# Side-chain changes in a nanobody modelled against tubulin-specific chaperone A

A tryptophan stands out in the largely helical site studied here on tubulin-specific chaperone A from Dacrymycetaceae, amid charged and aliphatic side chains. The binder is a 112-residue nanobody. All structures and binding outcomes come from computation, not experiment.

Target sequence (possibly a single domain): MSDSKTLRNQLRIKTGVVNRLGKEHALYMKEAEENTRKVDTLVSSGTADEWDVKAAKRLQDESGRMIVDVRERLEKAADDLRDLVASTVGEPGVGESEEWANADKALELLAA

Starting binder: EVQLVESGGGLVQAGGSLRLSCVASGITFGEPSMAWYRQPPGNERDWVATIGISGIIYADSVKGRFTVSRDNAKNTLYLQMNSLEPEDTATYYCWDSKHGIWGQGTLVTVSS

Numbering is sequential along each chain and follows no antibody scheme. That tryptophan, target W51, initially packs against binder framework residues E44, R45 and W102. Binder CDR1 meets target E31, CDR2 lies near Y28 and E62, and CDR3 reaches K38 and L59. Each mutant is built from and compared with the reference, the best design so far.

## 1. Mutant S33T

Binder S33, in CDR1, hydrogen-bonds to target E31 through side chain and backbone. With S33T, predicted affinity increases, and this mutant becomes the reference. Threonine loses the backbone bond but keeps the other and packs on target L59, while nearby CDR2 contacts rearrange. Its extra methyl group probably helps by adding nonpolar contact without sacrificing the hydroxyl.

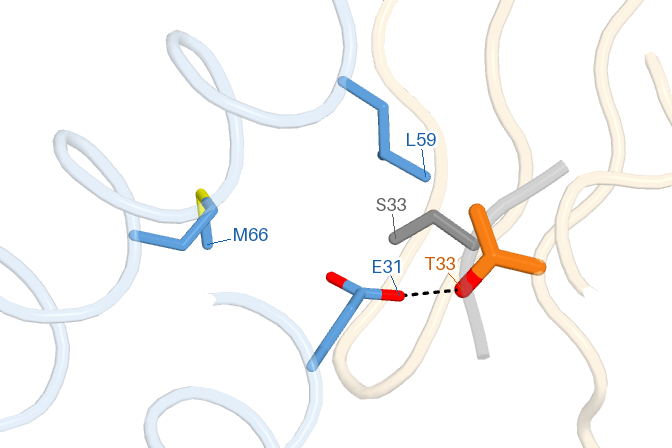
S33T beside target E31, L59 and M66, with the old side chain gray, the new one orange and target residues blue. Here and below, any dashes link polar atoms that lie close in one sampled model; some don't hold up in repeat predictions, and the text doesn't count them.

## 2. Mutant I53V, S97K, G100R

Binder I53 packs on target E24, L27, Y28 and E31. In CDR3, the S97 backbone bonds to target K38, and G100 grazes D52. The predicted consequence is greatly weakened binding, and the reference stands. No reliable pose emerges. The new positive charges may be repelled by target K38, but the changes cannot be separated.

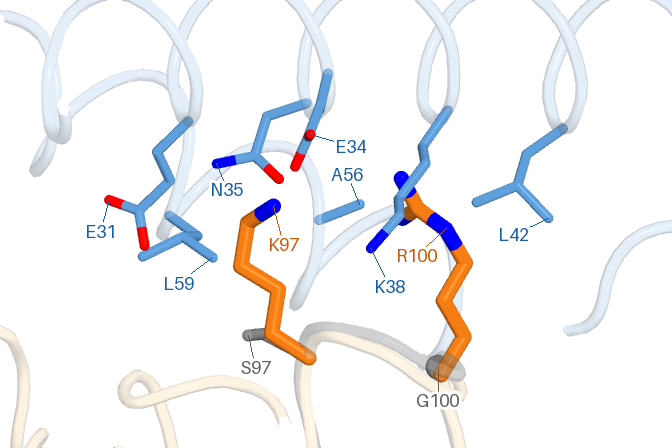
S97K and G100R, overlaid on the earlier pose, near target N35, K38, L42 and L59.

## 3. Mutant S97F

Binder S97, whose backbone bonds to target K38, is now changed alone. The expected effect on affinity is severely detrimental, so the change is dropped. The model cannot place the binder with confidence, perhaps because the ring does not fit with the surrounding loops as they stand.

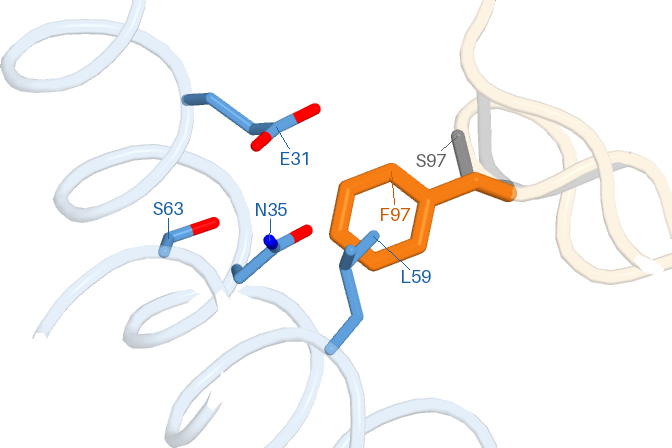
S97F, overlaid on the earlier pose, near target E31, N35, L59 and S63.

## 4. Mutant T50I, S54G, G100R

In CDR2, binder T50 hydrogen-bonds to and packs on target E62, and S54 does likewise with Y28. Binder G100 skims target D52. If these changes are introduced, binding is predicted to weaken sharply, and none is kept. The pose is uncertain. Losing both CDR2 hydroxyls could matter, as could the arginine.

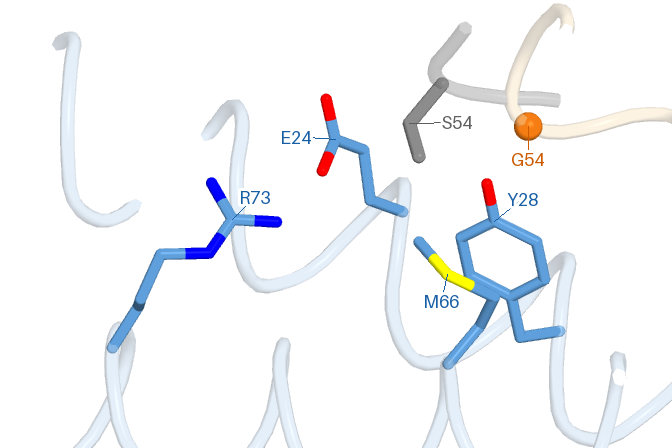
S54G near target E24, Y28, M66 and R73.

## 5. Mutant T33N, T50L, I57T, G100K

Binder T33 contacts target E31 and L59, T50 and I57 both contact E62, and G100 lies at the edge of D52. When these changes are applied, modelled contact with the target weakens greatly, leaving the reference in place. Without a dependable pose, the loss of the threonines' contacts is only one possible cause.

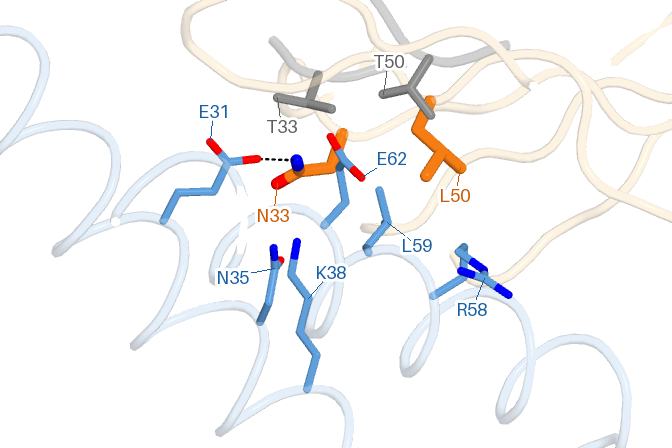
T33N and T50L near target E31, R58, L59 and E62.

## 6. Mutant K98N

Binder K98, in CDR3, hydrogen-bonds to target K38 through its backbone. With K98N, predicted affinity falls far below that of the reference, which is retained. Asparagine hardly reaches K38, and binder I53 loses its packing on target E24 and Y28, although binder W95 gains a bond to target D52. A backbone bond does not require lysine, so the loss may reflect a subtle reseating of the binder.

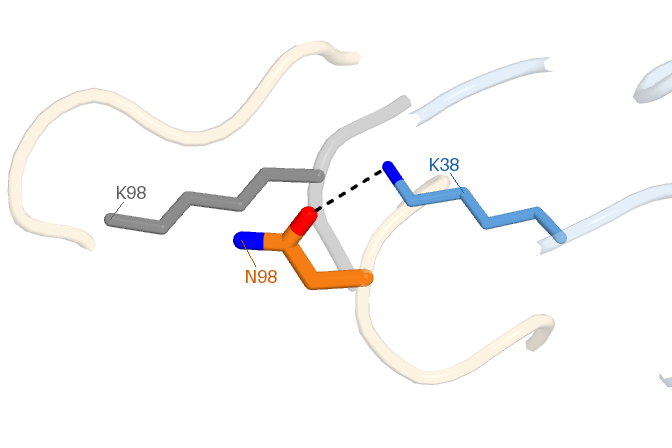
K98N beside target K38.

## 7. Mutant T50V, S54A, I57L, S97G

Binder T50 and I57 contact target E62, S54 bonds to Y28, and the S97 backbone bonds to K38. The computed consequence is much weaker binding, and the mutant is discarded. No trustworthy pose is found. Several hydroxyls disappear together and glycine may loosen CDR3, but no single cause is isolated.

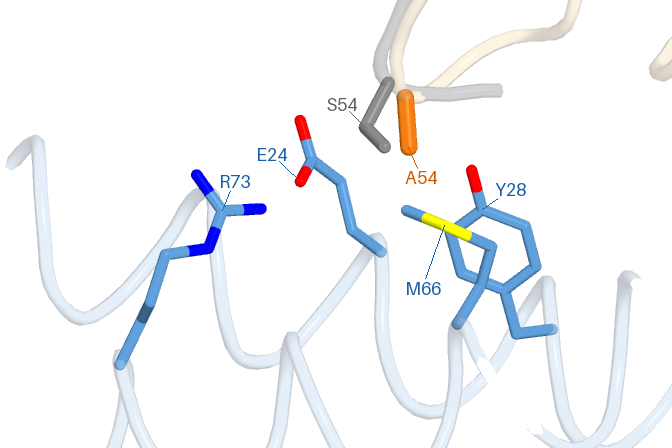
S54A, overlaid on the earlier pose, near target E24, Y28, M66 and R73.

## 8. Mutant S54L, I57S, G100L

Binder S54 bonds to target Y28, I57 packs on E62, and G100 only brushes D52. Essentially no effect on affinity is expected, so the reference stays. Binder L54 packs on target Y28 and E31, S57 hydrogen-bonds to E62, and L100 packs on L42 and D52. These gains may be offset by the loss of the bonds from position 54 to Y28 and of binder T50's contacts with E62.

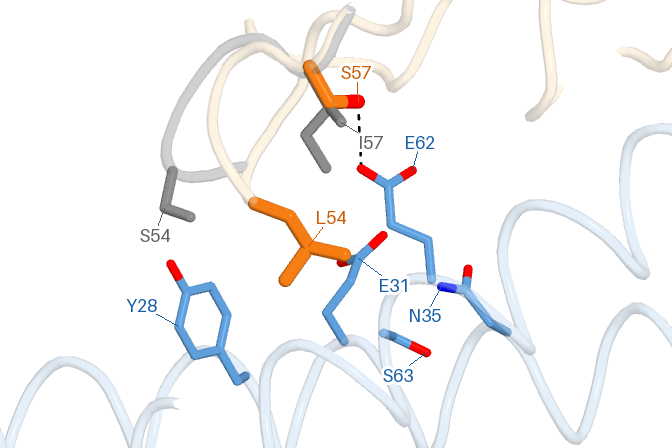
S54L and I57S near target Y28, E31 and E62, with the old binder overlaid on the new pose.

## 9. Mutant T50I, S54I, W95H

Binder T50 bonds to target E62 and S54 to Y28, while W95, in CDR3, packs on A55, A56 and L59. If these changes are made, binding is predicted to deteriorate greatly, and they are set aside. The binder's placement is unresolved. The smaller, more polar histidine would plausibly cover that nonpolar patch poorly, though the other changes may contribute.

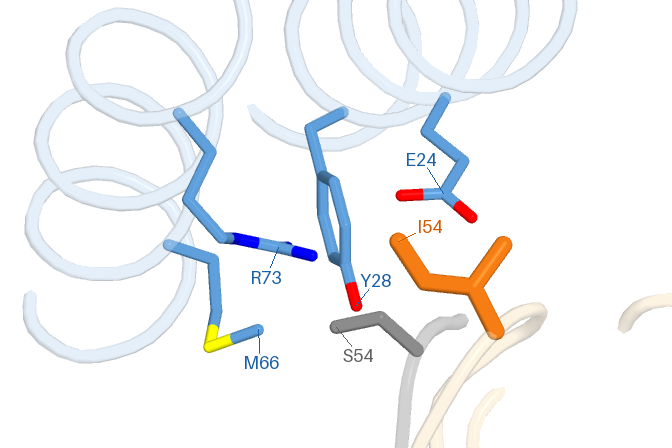
S54I near target E24, Y28, M66 and R73.

## 10. Mutant T50N, I53F, S97R

Binder T50 contacts target E62, I53 packs around L27 and Y28, and the S97 backbone bonds to K38. When the three are replaced, predicted contact with the target weakens severely, and the reference holds. No convincing pose results. Crowding in CDR2 and repulsion between the arginine and target K38 are both possible.

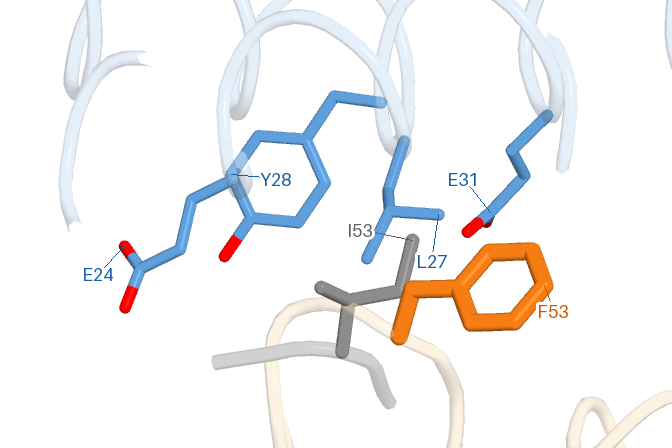
I53F near target E24, L27, Y28 and E31.

## 11. Mutant G55R, I57S, S97F, G100L

Binder G55, in CDR2, has no steady target contact. Binder I57 packs on target E62, the S97 backbone bonds to K38, and G100 grazes D52. Predicted affinity increases, and this mutant becomes the reference.

The pose shifts. Binder R55 forms salt bridges with target E31 and E62 and packs on M66, while S57 bonds to E62. Binder F97 packs on target N35, K38 and L59, and L100 on K38, L42 and D52. Binder W95 gains a bond to D52, whereas T33 and T50 lose theirs to E31 and E62. Arginine suits the paired glutamates, but no change can take sole credit. S97F alone is strongly unfavorable in mutant 3, so the ring probably depends on its new neighbors or the shifted pose.

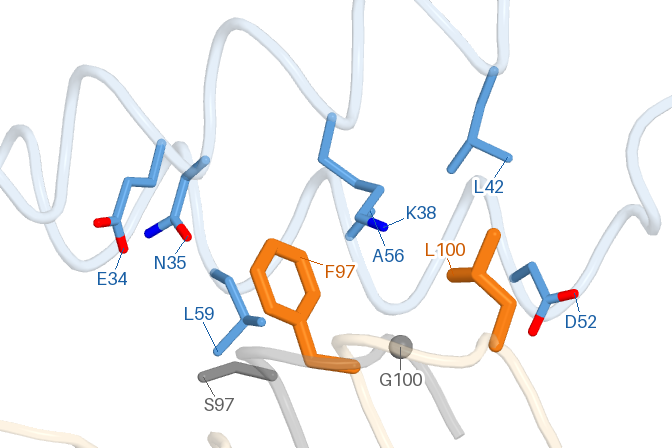
S97F and G100L among target N35, K38, L42, D52 and L59.

## 12. Mutant I53N, R55N, S57K, L100Y

Binder I53 now has no steady contact. Binder R55 bridges target E31 and E62 and packs on M66, S57 bonds to E62, and L100 packs on K38, L42 and D52. The predicted consequence is weakened binding, so the reference is unchanged.

The binder adopts a different pose, with K57 reaching target S87 and E91, and Y100 against R82, D104, L107 and E108. Neither new asparagine makes lasting contact. Losing the arginine's salt bridges may help dislodge the binder from its site.

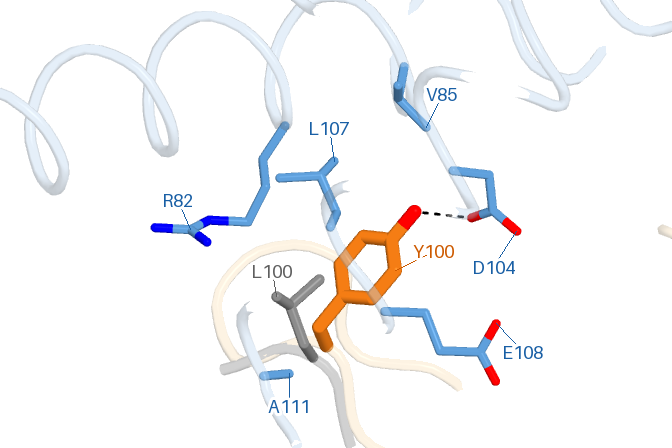
L100Y near target R82, D104, L107 and E108, with the old binder overlaid on the new pose.

## 13. Mutant P32N, G52T, S54L

Binder P32 in CDR1 and G52 in CDR2 have no steady contacts, and S54 now only skims target Y28 and E31. The expected effect on affinity is beneficial, and the mutant becomes the reference. Binder L54 packs on target L27, Y28 and E31, T52 grazes E31, and N32 stays clear. Leucine is the likeliest contributor, since it adds packing where serine no longer hydrogen-bonds, unlike in mutant 8. Its effect is not isolated, however.

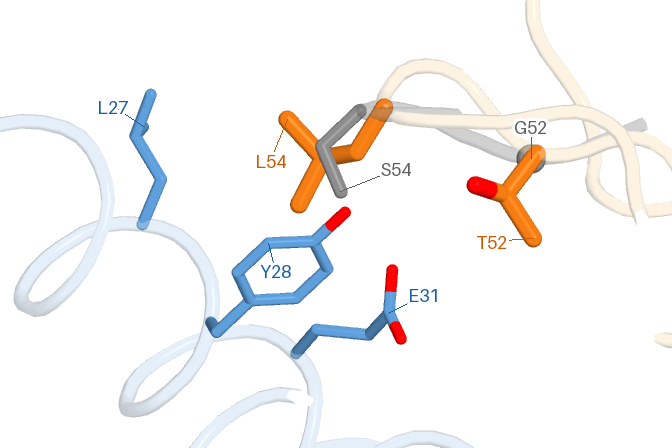
S54L and G52T near target L27, Y28 and E31.

## 14. Mutant K98N

Binder K98 still bonds to target K38 through its backbone. If K98N is introduced here, predicted binding stays about the same, and lysine is retained. Asparagine keeps the bond, binder W95 gains packing on target A56, and binder F97 loses it on E34. The contrast with mutant 6 suggests that F97 and L100 now help hold CDR3 in place.

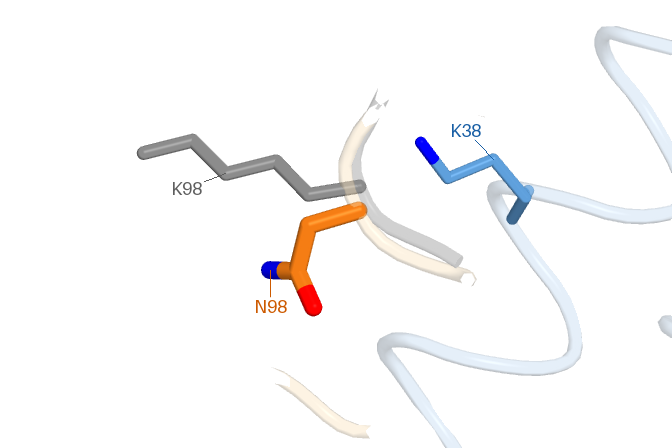
K98N beside target K38.

## 15. Mutant F29I, I56T, K98Q

Binder F29 in CDR1 and I56 in CDR2 make no steady contact, and the K98 backbone bonds to target K38. When these changes are applied, modelled contact should persist largely unchanged, and the reference stays. Binder Q98 preserves the bond while I29 and T56 remain off the interface, which probably explains the tolerance.

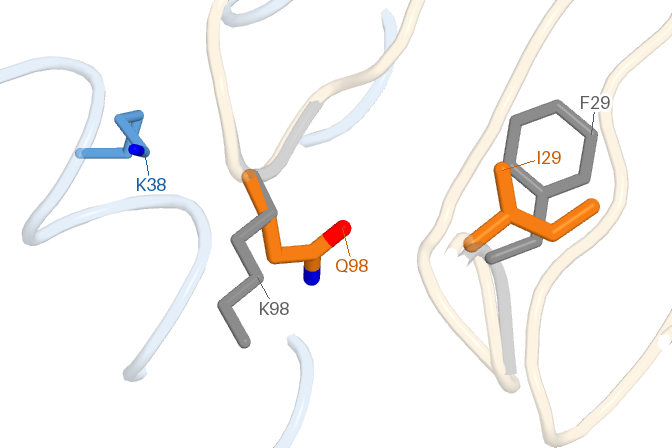
K98Q and F29I, with target K38 drawn.

## 16. Mutant T28S

Binder T28, in CDR1, has no lasting target contact. With T28S, predicted affinity roughly matches the reference, which is kept. Serine makes no steady contact either, so the lost methyl group probably matters little.

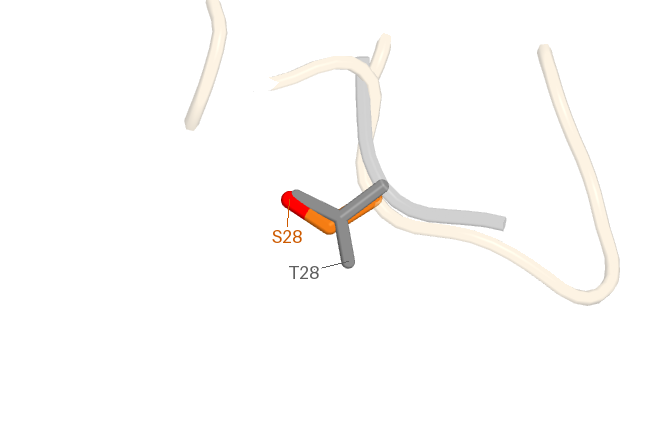
T28S, with no target residue close enough to be drawn.

## 17. Mutant T50R, T52N, W95Y, L100N

Binder T50 bonds to target E62, and T52 brushes E31. Binder W95 bonds to target D52 and packs on A55 and L59, while L100 packs on K38, L42 and D52. The predicted consequence is greatly weakened binding, and the changes are dropped. No pose is reliable. Reduced nonpolar packing in CDR3 or crowding by the arginine could be responsible.

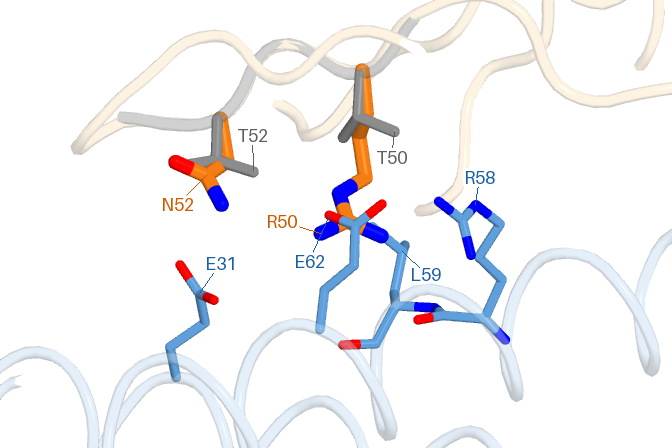
T50R and T52N, overlaid on the earlier pose, near target E31, R58, L59 and E62.

## The best design and what the target favors

Mutant 13 is the best design overall, carrying P32N, S33T, G52T, S54L, G55R, I57S, S97F and G100L. It is predicted to bind far better than the starting binder, with a confidently modelled interface.

Final binder: EVQLVESGGGLVQAGGSLRLSCVASGITFGENTMAWYRQPPGNERDWVATITILRISYADSVKGRFTVSRDNAKNTLYLQMNSLEPEDTATYYCWDFKHLIWGQGTLVTVSS

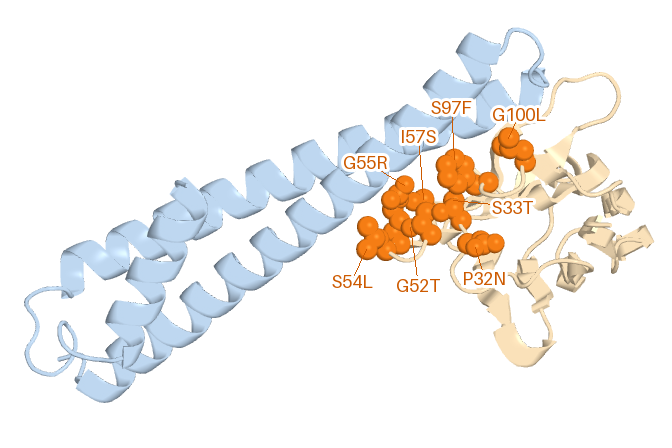
The final complex, with the target pale blue, the binder pale orange and side chains that differ from the start as orange spheres.

The predictions favor broad nonpolar packing along the target's helices, supported by well-placed polar groups. In CDR3, this means binder W95 over target A55 and L59 with a bond to D52, F97 against E34, N35, K38 and L59, and L100 against K38, L42 and D52. In CDR2, they favor an arginine at 55 between target E31 and E62, a leucine at 54 on L27 and Y28, and the T50 hydroxyl toward E62. Threonine at binder 33 adds packing on target L59. Binder framework residues Y37, E44, R45, W47 and W102, never varied, cover target W51, K54, A55 and R58.

Binder positions 28, 29 and 56 tolerate the changes tried, and position 98, which binds through its backbone, accepts asparagine or glutamine in the final setting. The predictions discourage replacing binder T50 or W95 and placing positive charge at 97 or 100, near target K38, although these changes occur only in combination with others. They also caution against judging a change out of context, since both S97F and K98N fare very differently depending on the rest of the binder.